# Designing a nanobody against MobC

Our target is the plasmid mobilization relaxosome protein MobC from Bacteroidales.

Target sequence: MTLTKRISKHGRKPKPEWQRLRNEIKLHLDDGNYAVVKDMAREAGLSLNKFITRAVMGATIRKALTEEEYSMVRSLQGIANNLNQLARCANGMGFDTVASKVDSLLTTTLGLLSKFRM

Starting nanobody, numbered sequentially along the chain: QVQLVESGGGLVQAGDSLRLSCAASGRTNLNLALGWFRQAPGKERERVASIQVVDGITDYADSVKGRFTISRDNAKRTLYLQMNTLKPEDTAVYYCAANDVSFDYYWGQGTQVTVSS

Folding the sequences together gives this model.
């Protein structure tokens, strides 16, 4: 919401102050990437500026894992491999109850790892 | 560790439907996600659809949302891609992929889908 005055009761209203395009960002693209972005904007029926703005505002950028998260992932990967080996052993020996409990733990471990996929 | 074999590709007309299949074998119990990717001539391989193994959460590229559906049959160890309302822009080699606990990707050999106008 802007506190600026309205322009005129007989003319079109100006954009609110917060909607004005005032900020400039300079991008450097190699020739190949520039051609691709220009073609994408043309196919979308947008100016280059509008295309880039819409793409950036809609983009999702994933954060890099912290050191602690990376250590957790490494541990979970080790646990999953060990549980798989135990499940194969239990199945080979006919220990159905043990195999079932190990499979449940493996499923849980896989679920946790799925949240960290790169 | 995981072997993936695609089938179901072919030549179809714009507007037609096609169903791709991917048979999985080997060490499938450590997969985190399964998916379909495609690569058109002269373009980079792009993700089309994916499904998480444990919770079944699906994700689709914007270009195929509402037209393509990923699904799987655990008993048959088979991943499917139902492709409806096909467009010439969907012409590509389609690859089945699996991502395992090591975060490694395993790929099939691909199946060609050609959509003529």
């Amino acid at each position: 919401m802007t506190l600026t005055k309205r322009i005129s009761k007989h003319g079109r209203k100006p954009k609110p102050e917060w909607q004005r395009l005032r900020n400039e960002i300079k991008l450097h693209l190699d020739d190949g990437n520039y051609a691709v972005v220009k073609d994408m904007a043309r196919e979308a029926g947008l100016s280059l500026n509008k295309f880039i703005t819409r793409a950036v505002m809609g983009a999702t950028i994933r954060k890099a894992l912290t050191e602690e998260e990376y250590s957790m992932v490494r541990s979970l990967q080790g646990i999953a491999n060990n549980l798989n080996q135990l499940a194969r052993c239990a199945n080979g020996m006919g220990f159905d109850t043990v195999a079932s409990k190990v499979d449940s733990l493996l499923t849980t471990t896989l679920g946790l790892l799925s949240k960290f996929r790169m | 560790q995981v072997q993936l074999v695609e089938s179901g590709g072919g030549l179809v007309q714009a507007g037609d439907s096609l169903r791709l299949s991917c048979a999985a074998s080997g060490r499938t119990n450590l997969n985190l996600a399964l998916g379909w990717f495609r690569q058109a001539p002269g373009k980079e391989r792009e993700r089309v659809a994916s499904i998480q193994v444990v919770d079944g959460i699906t994700d689709y590229a914007d270009s195929v949302k509402g037209r393509f559906t990923i699904s799987r049959d655990n008993a048959k160890r088979t991943l499917y891609l139902q492709m409806n309302t096909l467009k010439p822009e969907d012409t590509a080699v389609y690859y089945c992929a699996a991502n395992d606990v090591s975060f490694d990707y395993y790929w099939g050999q691909g199946t060609q889908v050609t959509v003529s106008s």

Every structure and binding effect here is computed, and it would take experiments to confirm them.

## Round 1: V54Y

The thing to know about V54Y is that it weakens the predicted interaction with the target. In the starting nanobody, our first working design, V54 of CDR2 rests against target T107, L110 and G111. With tyrosine, no reliable pose emerges. A ring may be too bulky so close to the helix, so we keep valine.

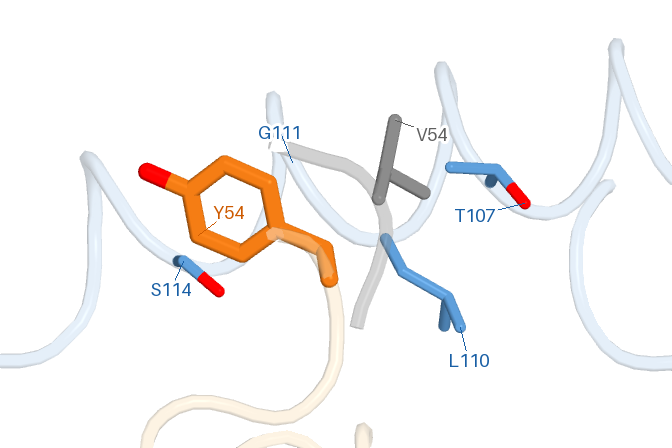
V54Y near target T107, L110, G111 and S114, with the old side chain gray, the new one orange and target residues blue. The close-ups each come from a single predicted structure, whose polar contacts are dashed; some don't hold up in repeat predictions, and the text doesn't count them.

## Round 2: N31Y

N31Y probably leaves the binder holding the target less tightly, by our predictions. N31, in CDR1, only grazes target L110, and the tyrosine variant cannot be placed with any certainty. So slight a contact explains little, and asparagine stays.

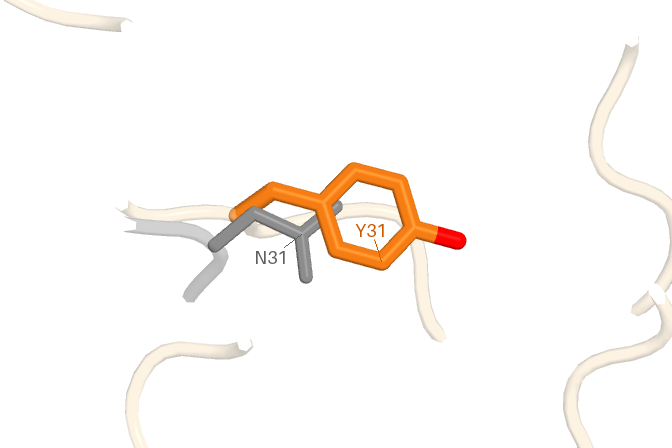
N31Y laid onto the earlier pose, with no target residue close enough to draw.

## Round 3: L32F+F103G

The L32F+F103G variant's predicted affinity sinks below the working design's. L32 in CDR1 sits against target L110 and L113, while F103 in CDR3 covers target V73, L113, R117 and M118. Afterward, the binding arrangement is uncertain. Glycine removes a broad hydrophobic surface and phenylalanine might crowd its site, but we cannot separate the effects. Neither is kept.

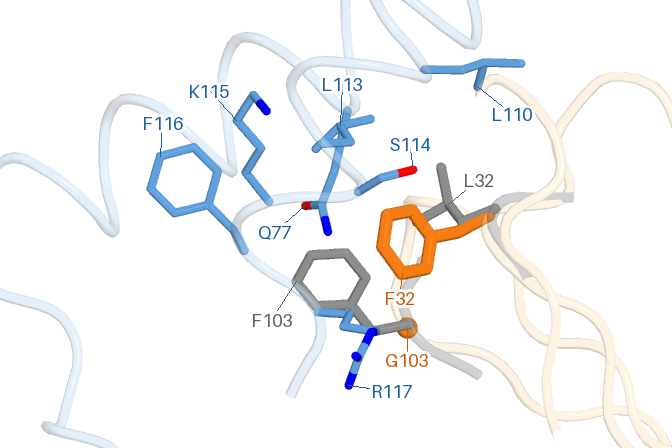
L32F+F103G laid onto the earlier pose, near target Q77, L110, L113, F116 and R117.

## Round 4: L30D+F103L

What matters about L30D+F103L is that it weakens the modelled interaction. L30 in CDR1 leans on target A80 and N84, and aspartate would put a charge into that contact. Meanwhile, leucine offers less surface than the binder's F103 ring. Either could explain why no dependable pose appears, and we drop both.

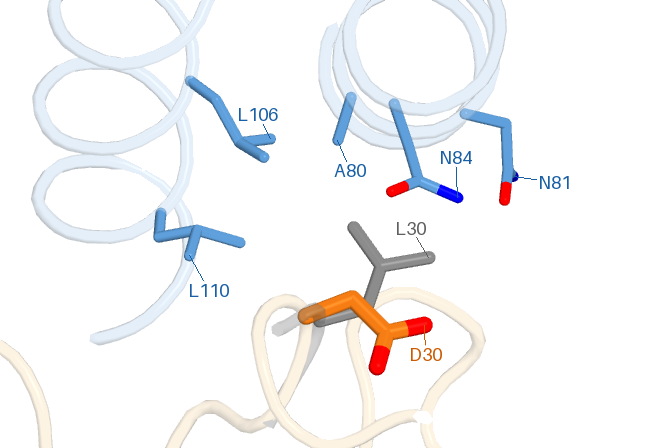
L30D laid onto the earlier pose, near target A80, N81, N84, L106 and L110.

## Round 5: N29R+V54S

N29R+V54S is predicted to leave the binder gripping the target more tightly. N29 in CDR1 hydrogen-bonds to target N84. Arginine instead stretches along target N84, A87 and L106 and forms a salt bridge with target D103, using both its long stem and its charged tip. Serine at binder position 54 keeps target L110 but gives up T107 and G111. We cannot divide the credit, and the pair becomes the working design.

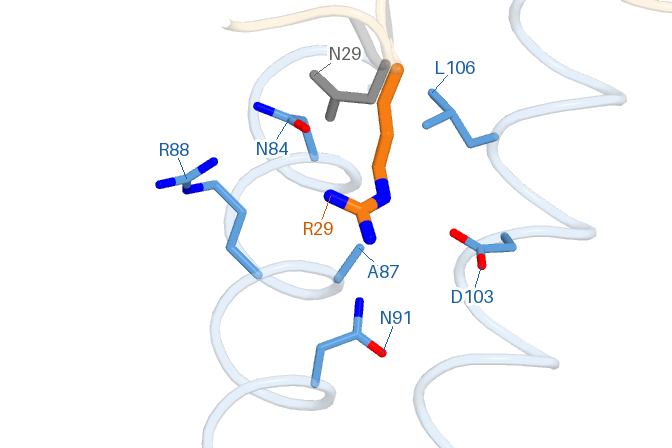
N29R, with the old binder laid onto the new pose, near target N84, A87, D103 and L106.

## Round 6: Q52L

The Q52L variant's computed affinity falls far below the working design's. Q52 in CDR2 just brushes target S114, yet with leucine the pose is unresolved. Perhaps this spot needs a polar side chain, though that contact hardly accounts for the loss. Glutamine stays.

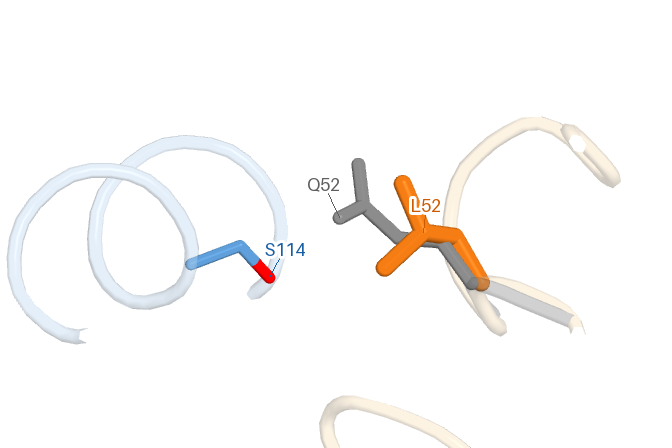
Q52L laid onto the earlier pose, beside target S114.

## Round 7: L30I

The thing to know about L30I is that it greatly weakens predicted binding. The binder's L30 now nestles against target A80, N81 and N84, and isoleucine yields no trustworthy placement. The two are equally large and similarly hydrophobic, but isoleucine branches nearer the backbone. Shape seems to matter, so we keep leucine.

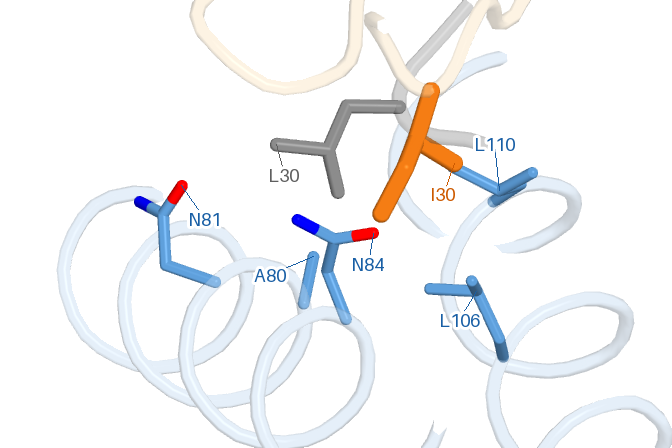
L30I laid onto the earlier pose, near target A80, N81, N84, L106 and L110.

## Round 8: S54G

S54G probably leaves the binder attached less tightly, according to the computation. The binder's S54 touches target L110, while the glycine variant has no well-defined pose. Glycine removes the side chain and may loosen CDR2. Together with tyrosine, this suggests the site prefers something small, but more than bare backbone. Serine remains.

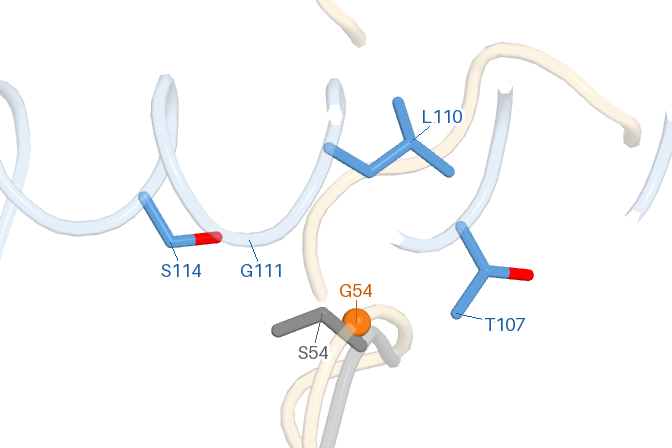
S54G near target T107, L110, G111 and S114.

## Round 9: L32N

The L32N variant's predicted affinity sinks well below the working design's. The binder's L32 lies against target L110, L113 and R117, and with asparagine we lose any convincing pose. A polar amide is presumably a poor partner for those leucines, so L32 stays.

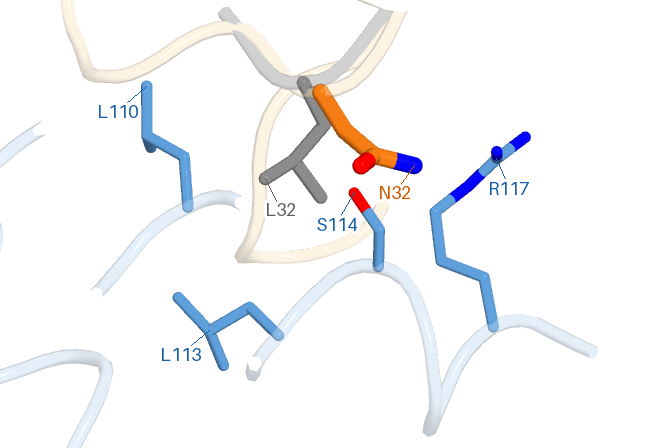
L32N laid onto the earlier pose, near target L110, L113, S114 and R117.

## Round 10: D104G

The point about D104G is that it sharply weakens the modelled interaction. D104 in CDR3 makes no consistent contact with the target, yet glycine leaves the placement in doubt. The contacts don't explain this, though a more flexible loop might misplace the binder's neighboring F103. We retain aspartate.

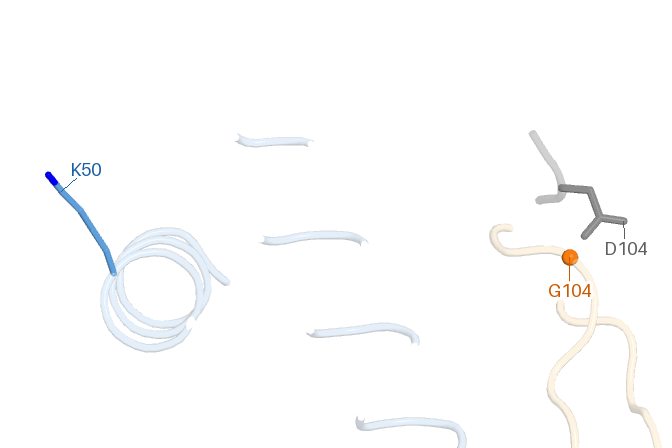
D104G with target K50.

## Round 11: R29V

R29V is expected to leave the binder holding on less tightly. Arginine's salt bridge to target D103 goes, along with its packing against target N84, A87 and L106. Valine, short and uncharged, finds no lasting partner. The pose shifts and the binder's L30 picks up target L106, evidently too little to compensate. We keep arginine.

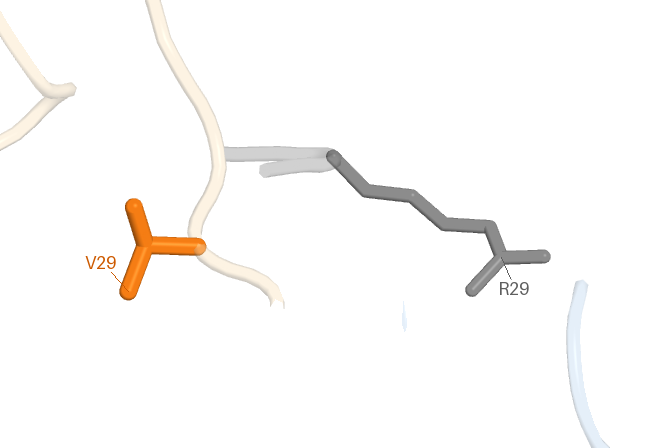
R29V, with the old binder laid onto the new pose and no target residue close enough to draw.

## Round 12: S102N

The S102N variant's predicted affinity rises far above the working design's. At this CDR3 position, serine and asparagine alike only skim target Q77, so the contacts don't account for the gain. Asparagine might favor a helpful loop shape, but that is a guess. S102N joins the working design.

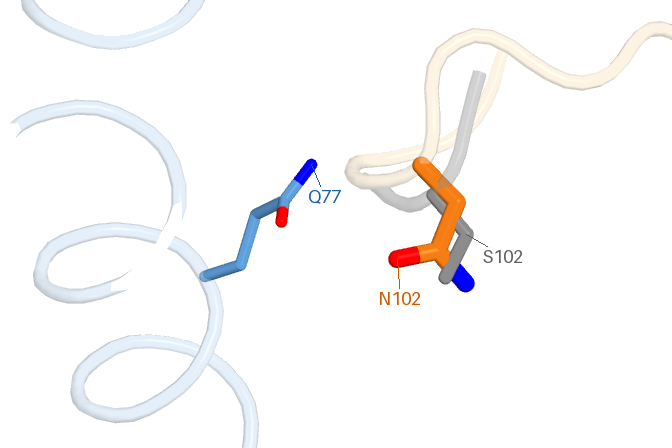
S102N beside target Q77.

## Round 13: L32S+V101K

The thing to know about L32S+V101K is that it severely weakens the predicted interaction. V101 in CDR3 packs against target L113, and its backbone hydrogen-bonds to target Q77. Lysine brings a charge toward that leucine, while serine strips away the nonpolar bulk that binder L32 sets against target L110, L113 and R117. No credible pose remains. Either change could be responsible, and neither goes forward.

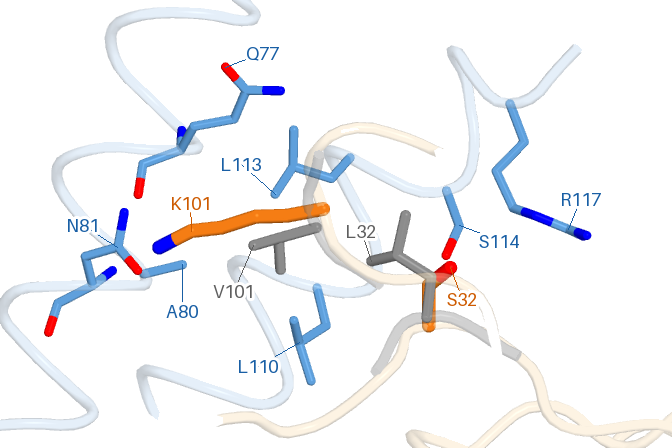
L32S+V101K laid onto the earlier pose, near target Q77, L110, L113 and R117.

## Round 14: L32I

L32I probably leaves the binder less tightly bound in the modelled complex. Isoleucine still meets target L110 and R117, but loses L113, and the binder's S54 slips off target L110. This is a milder setback than asparagine, suggesting that hydrophobicity helps and leucine's shape completes the fit. Leucine stays.

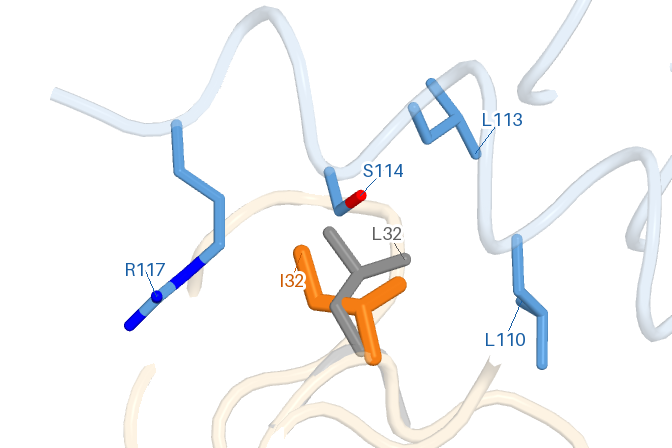
L32I near target L110, L113, S114 and R117.

## Round 15: N31W

The N31W variant's computed affinity drops far below the working design's. Tryptophan, like asparagine, scarcely reaches target L110, but the pose moves. The binder's L30 gains target L106, while its R29 stops packing against target N84, A87 and L106. As perhaps with tyrosine, a large ring seems to disturb how CDR1 sits. We keep N31.

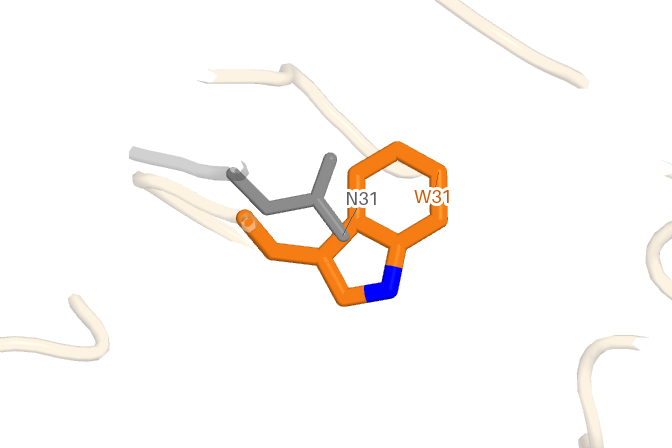
N31W, with the old binder laid onto the new pose and no target residue close enough to draw.

## Round 16: R29W

What matters about R29W is that it greatly weakens predicted binding. Tryptophan holds no steady contact, forfeiting arginine's packing and its salt bridge to target D103. Elsewhere, binder L30 gains contact with target N81 and L106, binder F37 meets target A35, and binder Q52 leaves target S114. Since neither valine nor tryptophan replaces arginine, reach combined with positive charge looks important. R29 stays.

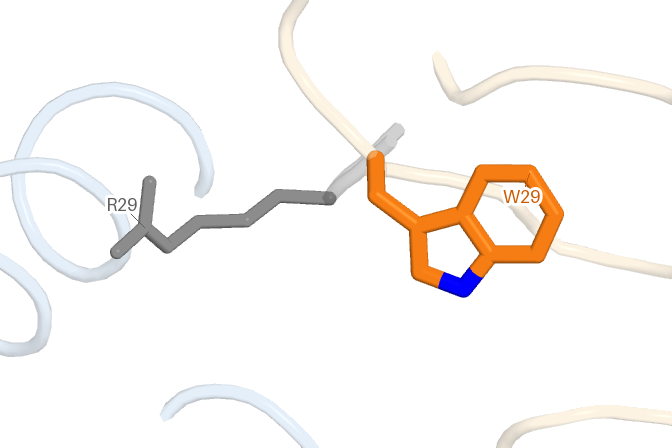
R29W, with the old binder laid onto the new pose and no target residue close enough to draw.

## Round 17: N99E

N99E is predicted to leave the binder holding the target more tightly. N99 in CDR3 hydrogen-bonds to target R117, whereas glutamate packs against that arginine and forms a salt bridge with it. The binder's Q52 also gains a hydrogen bond to R117, while its Y105 loses one. Pairing the charges plausibly drives the gain, and we carry N99E forward.

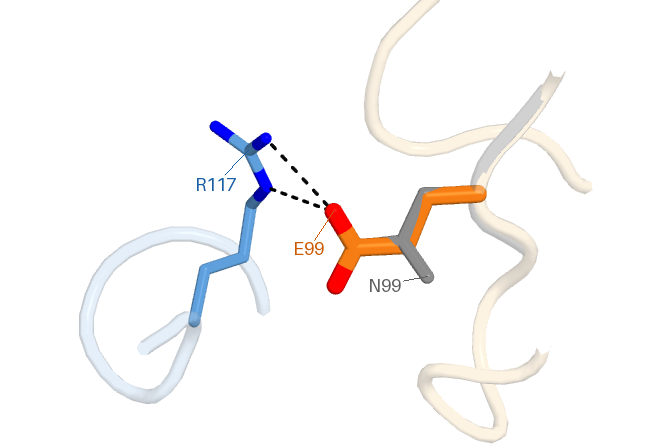
N99E beside target R117.

## What this target wants

The best design overall carries N29R+V54S+N99E+S102N. It has a confidently modelled interface and is predicted to bind far better than the starting nanobody.

Final sequence: QVQLVESGGGLVQAGDSLRLSCAASGRTRLNLALGWFRQAPGKERERVASIQVSDGITDYADSVKGRFTISRDNAKRTLYLQMNTLKPEDTAVYYCAAEDVNFDYYWGQGTQVTVSS

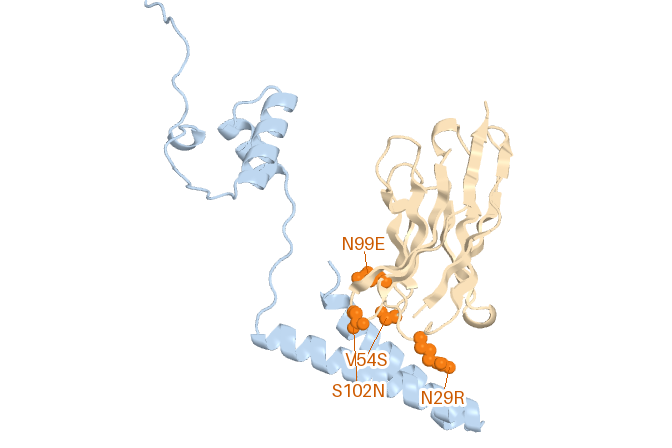
The whole final complex, with the target pale blue, the binder pale orange and side chains that differ from the start as orange spheres.

So what do the predictions favor? They favor a hydrophobic center with complementary charges on either side. In the center, binder L30 fits against target A80, N81 and N84, and binder L32 against target L110, L113 and R117. Both positions prefer leucine even to isoleucine. Binder V101 adds packing against target L113 and a backbone hydrogen bond to Q77, while binder F103 covers target V73, F116 and R117. These last two were only changed alongside other residues, so their requirements are less certain.

For the charges, the predictions favor a long, positive arginine at binder position 29, reaching target D103, and a negative glutamate at binder position 99, meeting target R117. Polar Q52 on the binder supports that same arginine, and a small side chain at binder position 54 suits target L110.

They disfavor large rings at binder positions 29, 31 and 54, a polar residue at 32, leucine at 52, and glycine at 54 or 104. Finally, they favor the binder's N102 and D104, reminding us that a residue can matter while making little or no contact with the target.